The starting design is a 65-residue minibinder that lays its first strand alongside a strand of its target, a thioesterase from Actinomycetes.

Target sequence: MDAYGHVNNVVYLRYLEEARVDMLFVHAPTQGASRLAEGVVVAKHEIEYLKPLRFRPEPIRVETWVTRVENASFRLAYEVRDPDVVYARAASVMVPYDLVENRPRRLLPEERKVLETFLEAA

Starting binder sequence: MTEKEIFEILEKLFNENEELKLAQAIIMFSKGISVIIPEELSDEAANKVVEELKKYPVKHRVYKI

Modelled complex:
Amino acid sequence: MDAYGHVNNVVYLRYLEEARVDMLFVHAPTQGASRLAEGVVVAKHEIEYLKPLRFRPEPIRVETWVTRVENASFRLAYEVRDPDVVYARAASVMVPYDLVENRPRRLLPEERKVLETFLEAA
Amino acid sequence: MTEKEIFEILEKLFNENEELKLAQAIIMFSKGISVIIPEELSDEAANKVVEELKKYPVKHRVYKI
């Protein structure tokens, strides 16, 4: 955290991680895609820092959606924002992972179906 | 529970606890709440947030970094 009470670059990545956990823990398991929460890795992040954000009592909104679903990966987009202000925009490439074989794996049909319910244009 | 009610609870908690001024609550797609607490803050600070949020029907995580 920075000494002046601003949200630094690393803290933004924590906000994105919490949004992914929310999507993958809250929604995916209830729709039959519980394995995603236990076995995905982030292959790539892109993040744009659009406006300074200070720590504050009011909660900050982190919106997350799926922009692309492929055979062995999917892409997430994020905004860290208030109703009228976007502080940061980001994207991640996610890769399903086989914990037993310790390697990348393909999405299961049920996982693809669940991810497609979050699908929105970027 | 409405987003407005959640915001009011969190703002009050943070305003009443000076030790949380470098912590941050985030609200997500599912209306779940994560509270991000700096590592240098006490475990007691984290516990205060947990105990307050337990009183309400809101999904939450409290996380030190």

Binder residues A25 and I27 form backbone hydrogen bonds with the target strand at I60 and V62. The binder's first helix covers target P57 and P59, while its sheet meets the target helix bearing Y15, E18 and D22. All structures and outcomes described here are computed predictions, not laboratory measurements.

## Step 1: G32S and I36L

Both substitutions lie in the binder's second strand, where G32 has no stable target contact and I36 rests against target Y15 and E18. Judged against the starting design, the pair confers improved predicted binding and becomes the running best. L36 keeps the same partners, and S32 gains a hydrogen bond to target D22. That bond is a plausible cause, although neither substitution is tested alone.

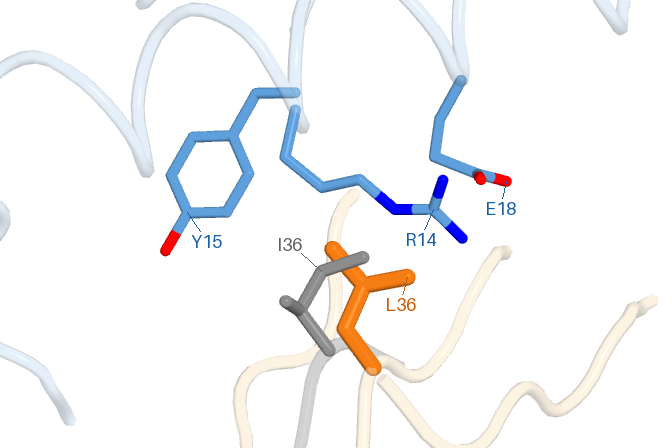
I36L beside target R14, Y15 and E18, with the old side chain in gray, the new one in orange and target residues in blue. Dashes in these pictures mark polar contacts in a single prediction; the text counts only contacts that most of the models share.

## Step 2: F29Y and S30L

In the loop after the binder's first strand, F29 grazes target V62 and S30 hydrogen-bonds to target D22. The F29Y/S30L variant is predicted to perform far worse than the running best and is discarded. It cannot be placed reliably on the target. Leucine's inability to replace the serine hydrogen bond may matter, as may the added tyrosine hydroxyl.

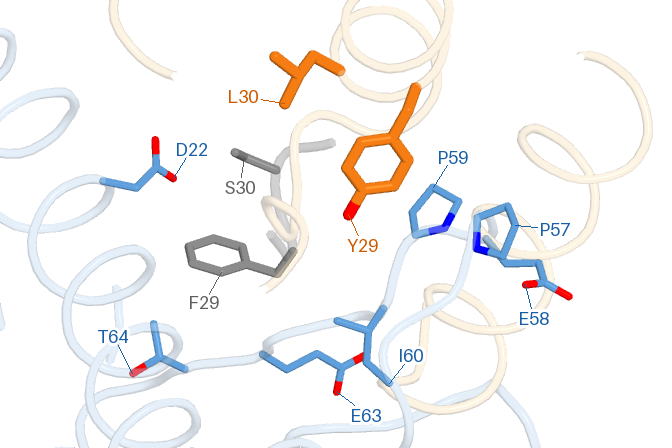
F29Y and S30L, laid onto the earlier design's pose, with target D22, P59 and I60.

## Step 3: F7L and I26K

F7, in the binder's first helix, touches target P59, while I26, in its first strand, sits among target Y15, E18, I60 and V62. The net prediction for F7L with I26K is much poorer binding, and the pair is dropped. No dependable binding mode emerges. Burying a lysine charge in a largely nonpolar site is a likely cost, though F7L may contribute.

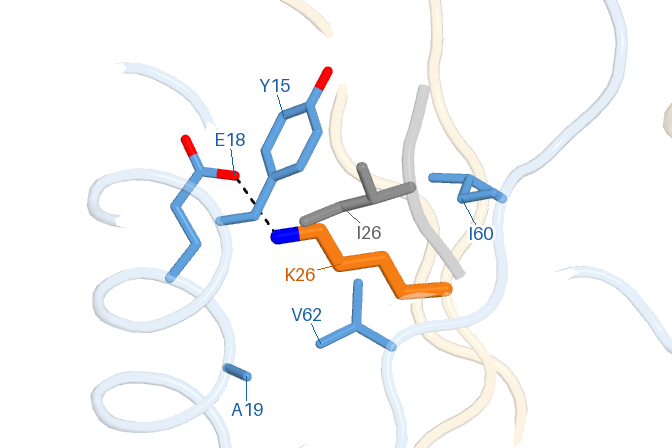
I26K among target Y15, E18, A19, I60 and V62.

## Step 4: E11D

E11, in the binder's first helix, lies against target E58 despite their shared negative charge. The computed change in binding for E11D is a decrease, so glutamate stays. D11 makes no lasting target contact, and binder Q24 and I26 lose their contacts with target Y15 and I60, respectively. The longer side chain may provide packing that outweighs the repulsion.

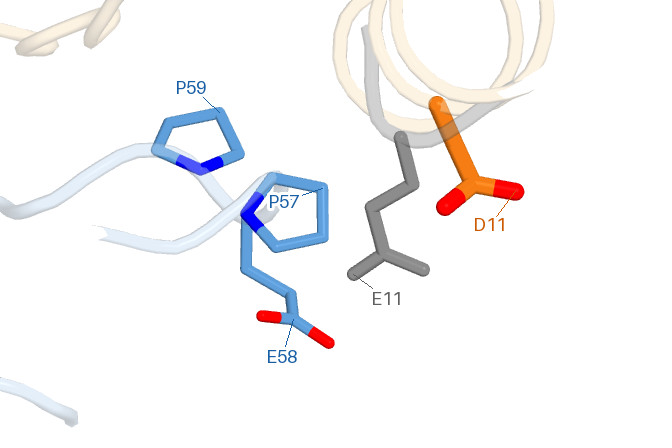
E11D near target P57, E58 and P59.

## Step 5: I26W and M28S

In the binder's first strand, I26 contacts target Y15, E18, I60 and V62, and M28 covers target A19 and D22. Relative to the running best, I26W with M28S confers greatly diminished predicted binding and is not kept. The variant's position on the target is uncertain. Tryptophan may overfill its site and serine may leave a gap, but these effects cannot be separated.

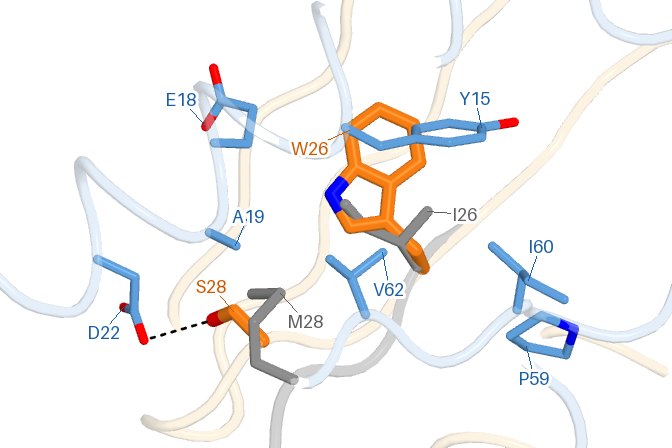
I26W and M28S with target Y15, E18, A19, D22, I60 and V62.

## Step 6: S34K

S34, in the binder's second strand, touches and hydrogen-bonds to target E18. In the model, the S34K variant performs worse than the running best, which stands. K34 forms a salt bridge with target E18 and a hydrogen bond to its backbone, but binder L36 loses contact with that glutamate. Lysine may crowd a site that serine already serves, offsetting the benefit of opposite charges.

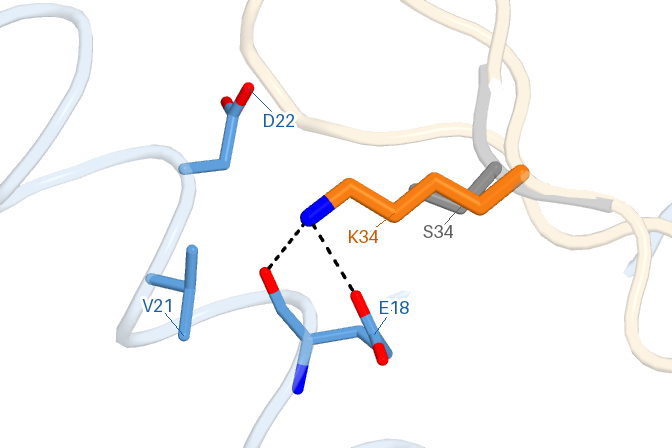
S34K beside target E18, V21 and D22.

## Step 7: F7L and Q24K

Binder F7 rests on target P59. Q24, in the binder's first strand, contacts target Y15, F55 and I60 and hydrogen-bonds to the target backbone at R56 and E58. Overall, F7L with Q24K gives far poorer predicted binding and is set aside. No reliable complex is obtained. Lysine cannot both donate and accept hydrogen bonds as the glutamine amide does, which may explain the loss, although F7L again confounds the comparison.

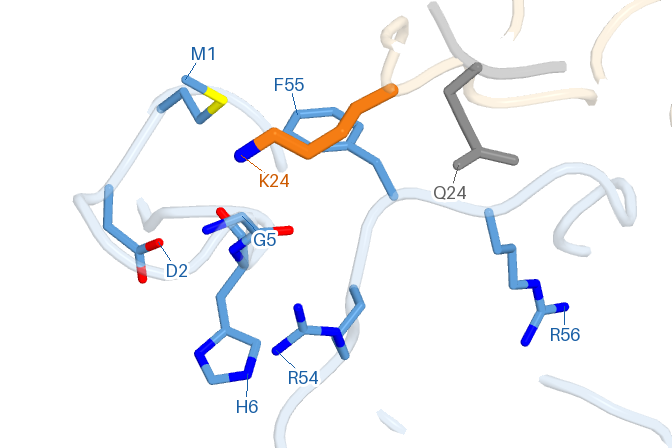
Q24K, laid onto the earlier design's pose, with target M1, R54, F55 and R56.

## Step 8: A25P

A25, in the binder's first strand, touches target P59 and pairs with the backbone of target I60. The expected effect of A25P on binding is a large decrease, and alanine is retained. P25 keeps both contacts and reaches target P57, but binder Q24 loses its hydrogen bond to target E58, while binder N15 and I26 separate from target P57 and I60, respectively. The rigid proline ring probably distorts the strand enough to disturb its surroundings.

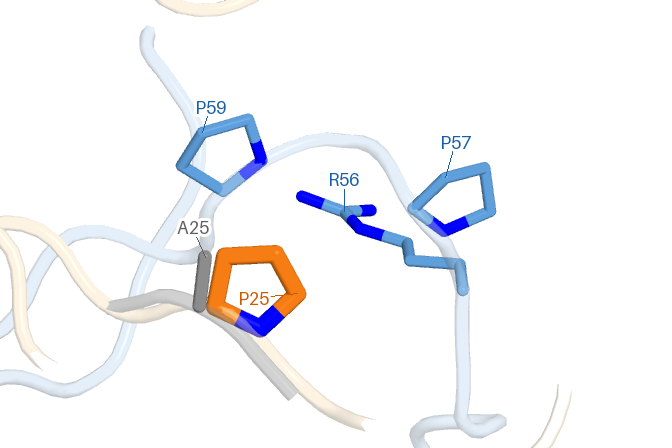
A25P beside target R56, P57 and P59.

## Step 9: F14Y and I27Q

F14, in the binder's first helix, lies on target P57. Binder I27 pairs with the target backbone at I60 and V62 and leans on target R61. Compared with the running best, F14Y with I27Q confers much weaker modelled binding and is rejected. Its placement is too uncertain to assign contacts. Both substitutions add polarity at packing positions, and glutamine favors strands less than isoleucine does, so either could be responsible.

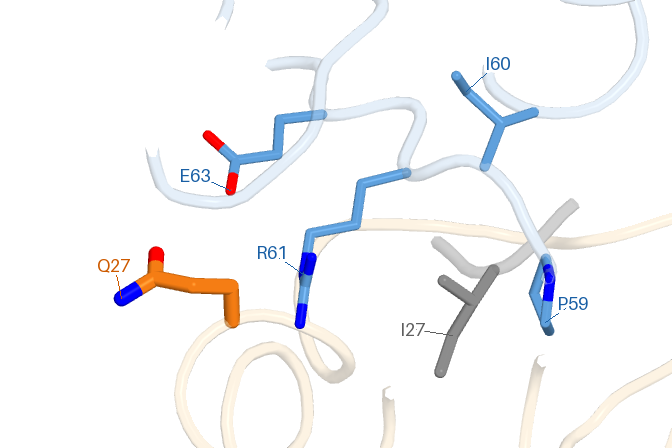
I27Q, laid onto the earlier design's pose, with target P59, I60, R61 and E63.

## Step 10: L22A

L22, in the loop before the binder's first strand, contacts target M1. The L22A variant is predicted to perform better than the running best and replaces it. A22 only brushes target F55; elsewhere, binder I27 gains contact with target P59 and binder I26 loses contact with target I60. The strand may settle differently, but these contacts do not clearly explain the gain.

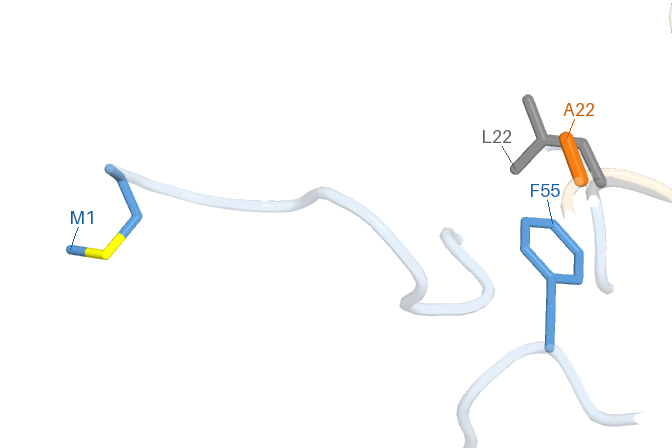
L22A near target M1 and F55.

## Step 11: E11A and S30D

Binder E11 lies against target E58, and the binder loop residue S30 now hydrogen-bonds to target D22 and H27. Taken together, E11A and S30D give poorer predicted binding and are not carried forward. A11 touches target P57 instead of E58. D30 keeps the bond to target H27 but trades the one to target D22 for a close approach of like charges. Either change could account for the decline.

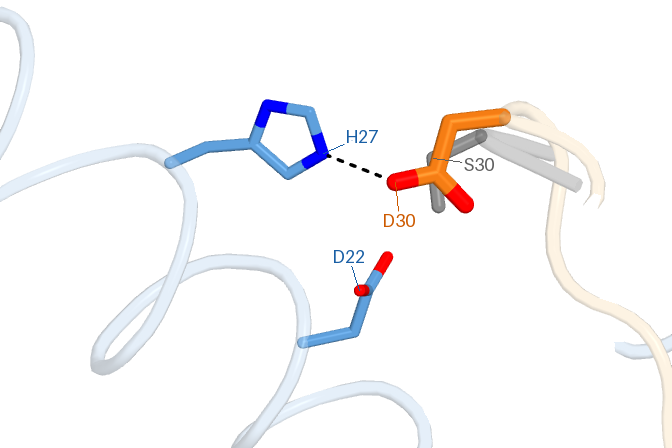
S30D beside target D22 and H27.

## Step 12: A22L and S30D

In the loops flanking the binder's first strand, A22 skims target F55 and S30 bonds to target D22 and H27. The predicted change for A22L with S30D is a decrease in binding, leaving the running best in place. L22 returns to target M1, D30 again holds target H27 while approaching D22, and binder I27 loses target P59. Reversing the favorable L22A may be enough to explain the result.

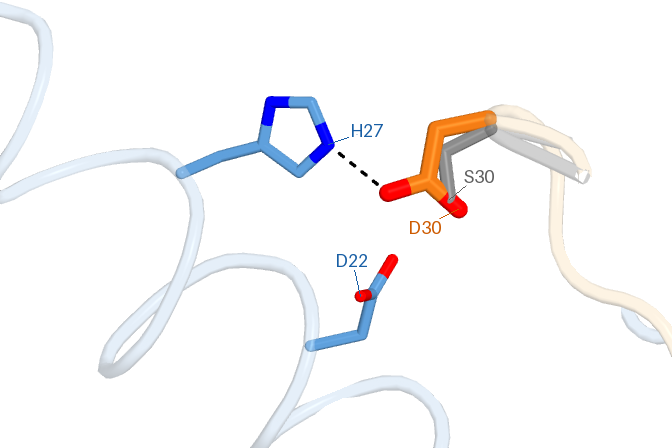
S30D with target D22 and H27.

## Step 13: A22L and Y63K

Binder A22 lies lightly against target F55, and Y63, in the binder's third strand, contacts target E18. Judged against the running best, A22L with Y63K confers diminished predicted binding and is dropped. L22 again meets target M1, while K63 forms a salt bridge with target E18 near the positively charged target R14. The restored leucine, shared with the previous step, is a reasonable suspect.

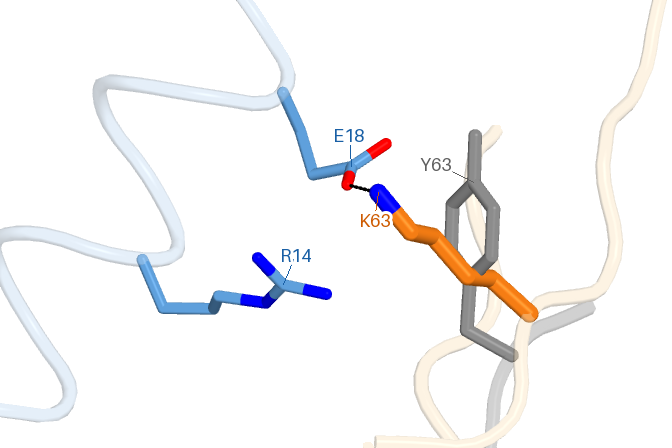
Y63K near target R14 and E18.

## Step 14: S30D and Y63K

Binder S30 bonds to target D22 and H27, and binder Y63 rests on target E18. The S30D/Y63K variant is computed to perform better than the running best, and both substitutions are carried forward. D30 hydrogen-bonds to target H27 and K63 forms a salt bridge with target E18, apparently outweighing the like charges of target D22 and R14. Neither substitution can be credited alone. The result suggests that E11A and A22L drove the preceding losses, although D30 and K63 might help only in combination.

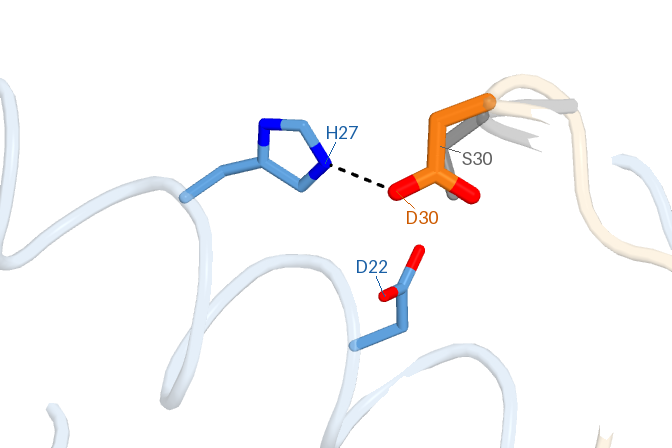
S30D next to target D22 and H27.

## Step 15: F14V

The ring of F14, in the binder's first helix, covers target P57. The prediction for F14V comes down to far poorer binding, so phenylalanine remains. V14 has no persistent target contact, binder F7 shifts from target P59 to P57 and E58, and binder L10 and E11 lose their packing. The aromatic ring probably holds the helix in register over the target prolines.

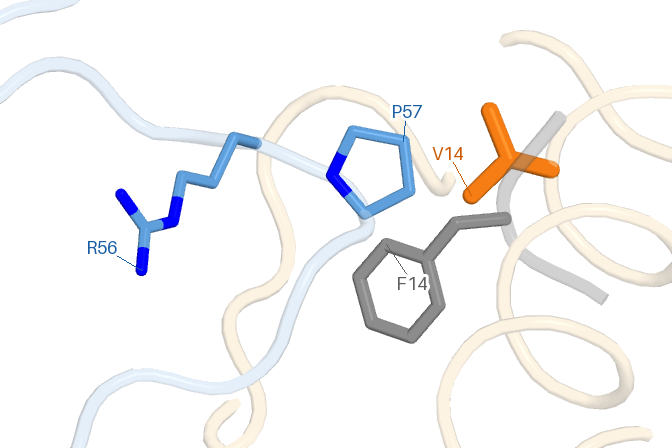
F14V near target R56 and P57.

## Step 16: A22Y

In the running best, the binder loop residue A22 now touches target M1. The modelled change in binding for A22Y is essentially none, and alanine is kept. Y22 contacts both M1 and F55 of the target without evident benefit. Since tyrosine matches alanine whereas leucine fares worse, size alone does not explain this position.

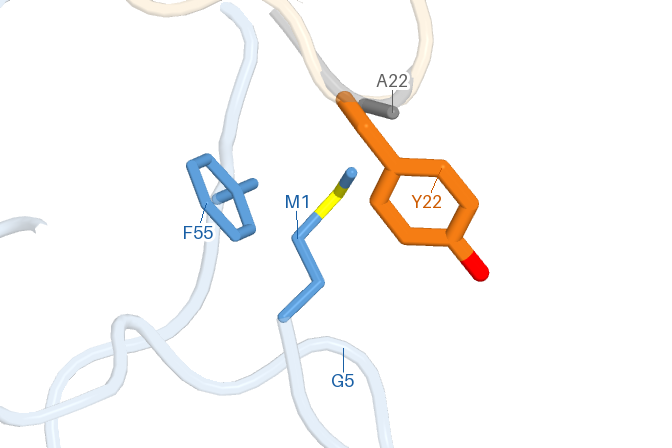
A22Y with target M1, G5 and F55.

## Step 17: N15M and K21Y

N15, in the binder's first helix, contacts target P57, and K21, in the following loop, scarcely reaches target F55. Set against the running best, N15M with K21Y confers weaker predicted binding and is not adopted. M15 stays on target P57 and Y21 meets target M1. The contacts offer no clear reason for the decline.

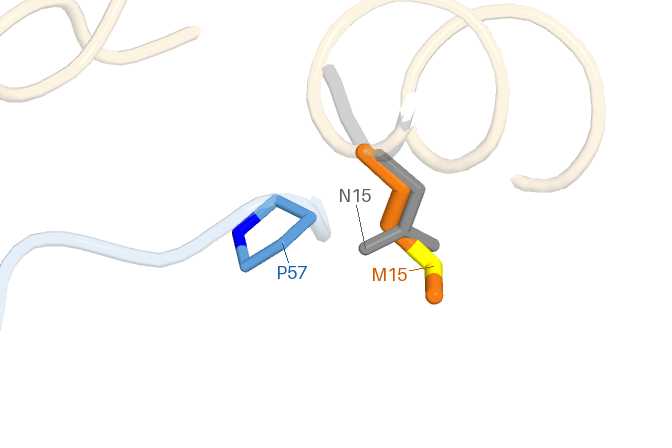
N15M beside target P57.

## The final design and the target's preferences

The best design overall comes from step 14 and carries L22A, S30D, G32S, I36L and Y63K. It is predicted to bind far better than the starting design, with a confidently modelled interface.

Final binder sequence: MTEKEIFEILEKLFNENEELKAAQAIIMFDKSISVLIPEELSDEAANKVVEELKKYPVKHRVKKI

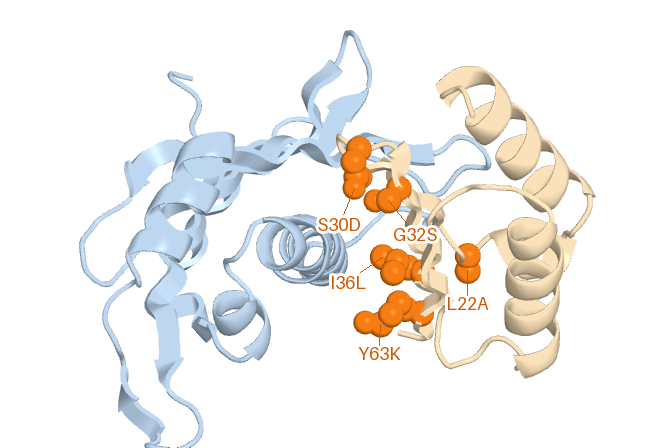
The whole final complex, with the target in pale blue, the binder in pale orange and side chains that differ from the start as orange spheres.

The predictions favor an undistorted binder strand paired with target I60 and V62. Along it, they favor glutamine at 24 to bond with the target loop backbone, alanine at 25, and the nonpolar I26, I27 and M28. On the binder helix, they favor an aromatic ring at 14 over target P57 and glutamate over aspartate at 11, with the hydrophobic F7 and L10 retained over target P59.

The predicted gains lie around this core. Small hydroxyl side chains at binder positions 32 and 34 suit target D22 and E18, alongside an aliphatic residue at binder position 36. Binder D30 and K63 are favored as a pair, engaging target H27 and E18, and binder position 22 does better with alanine than leucine while tolerating tyrosine.

In the binder, the predictions argue directly against proline at 25, valine at 14 and lysine at 34. Less certainly, because the evidence comes from paired substitutions, they disfavor lysine at 24, charge or great bulk at 26, polar residues at 27 and 28, and leucine at 7 or 30.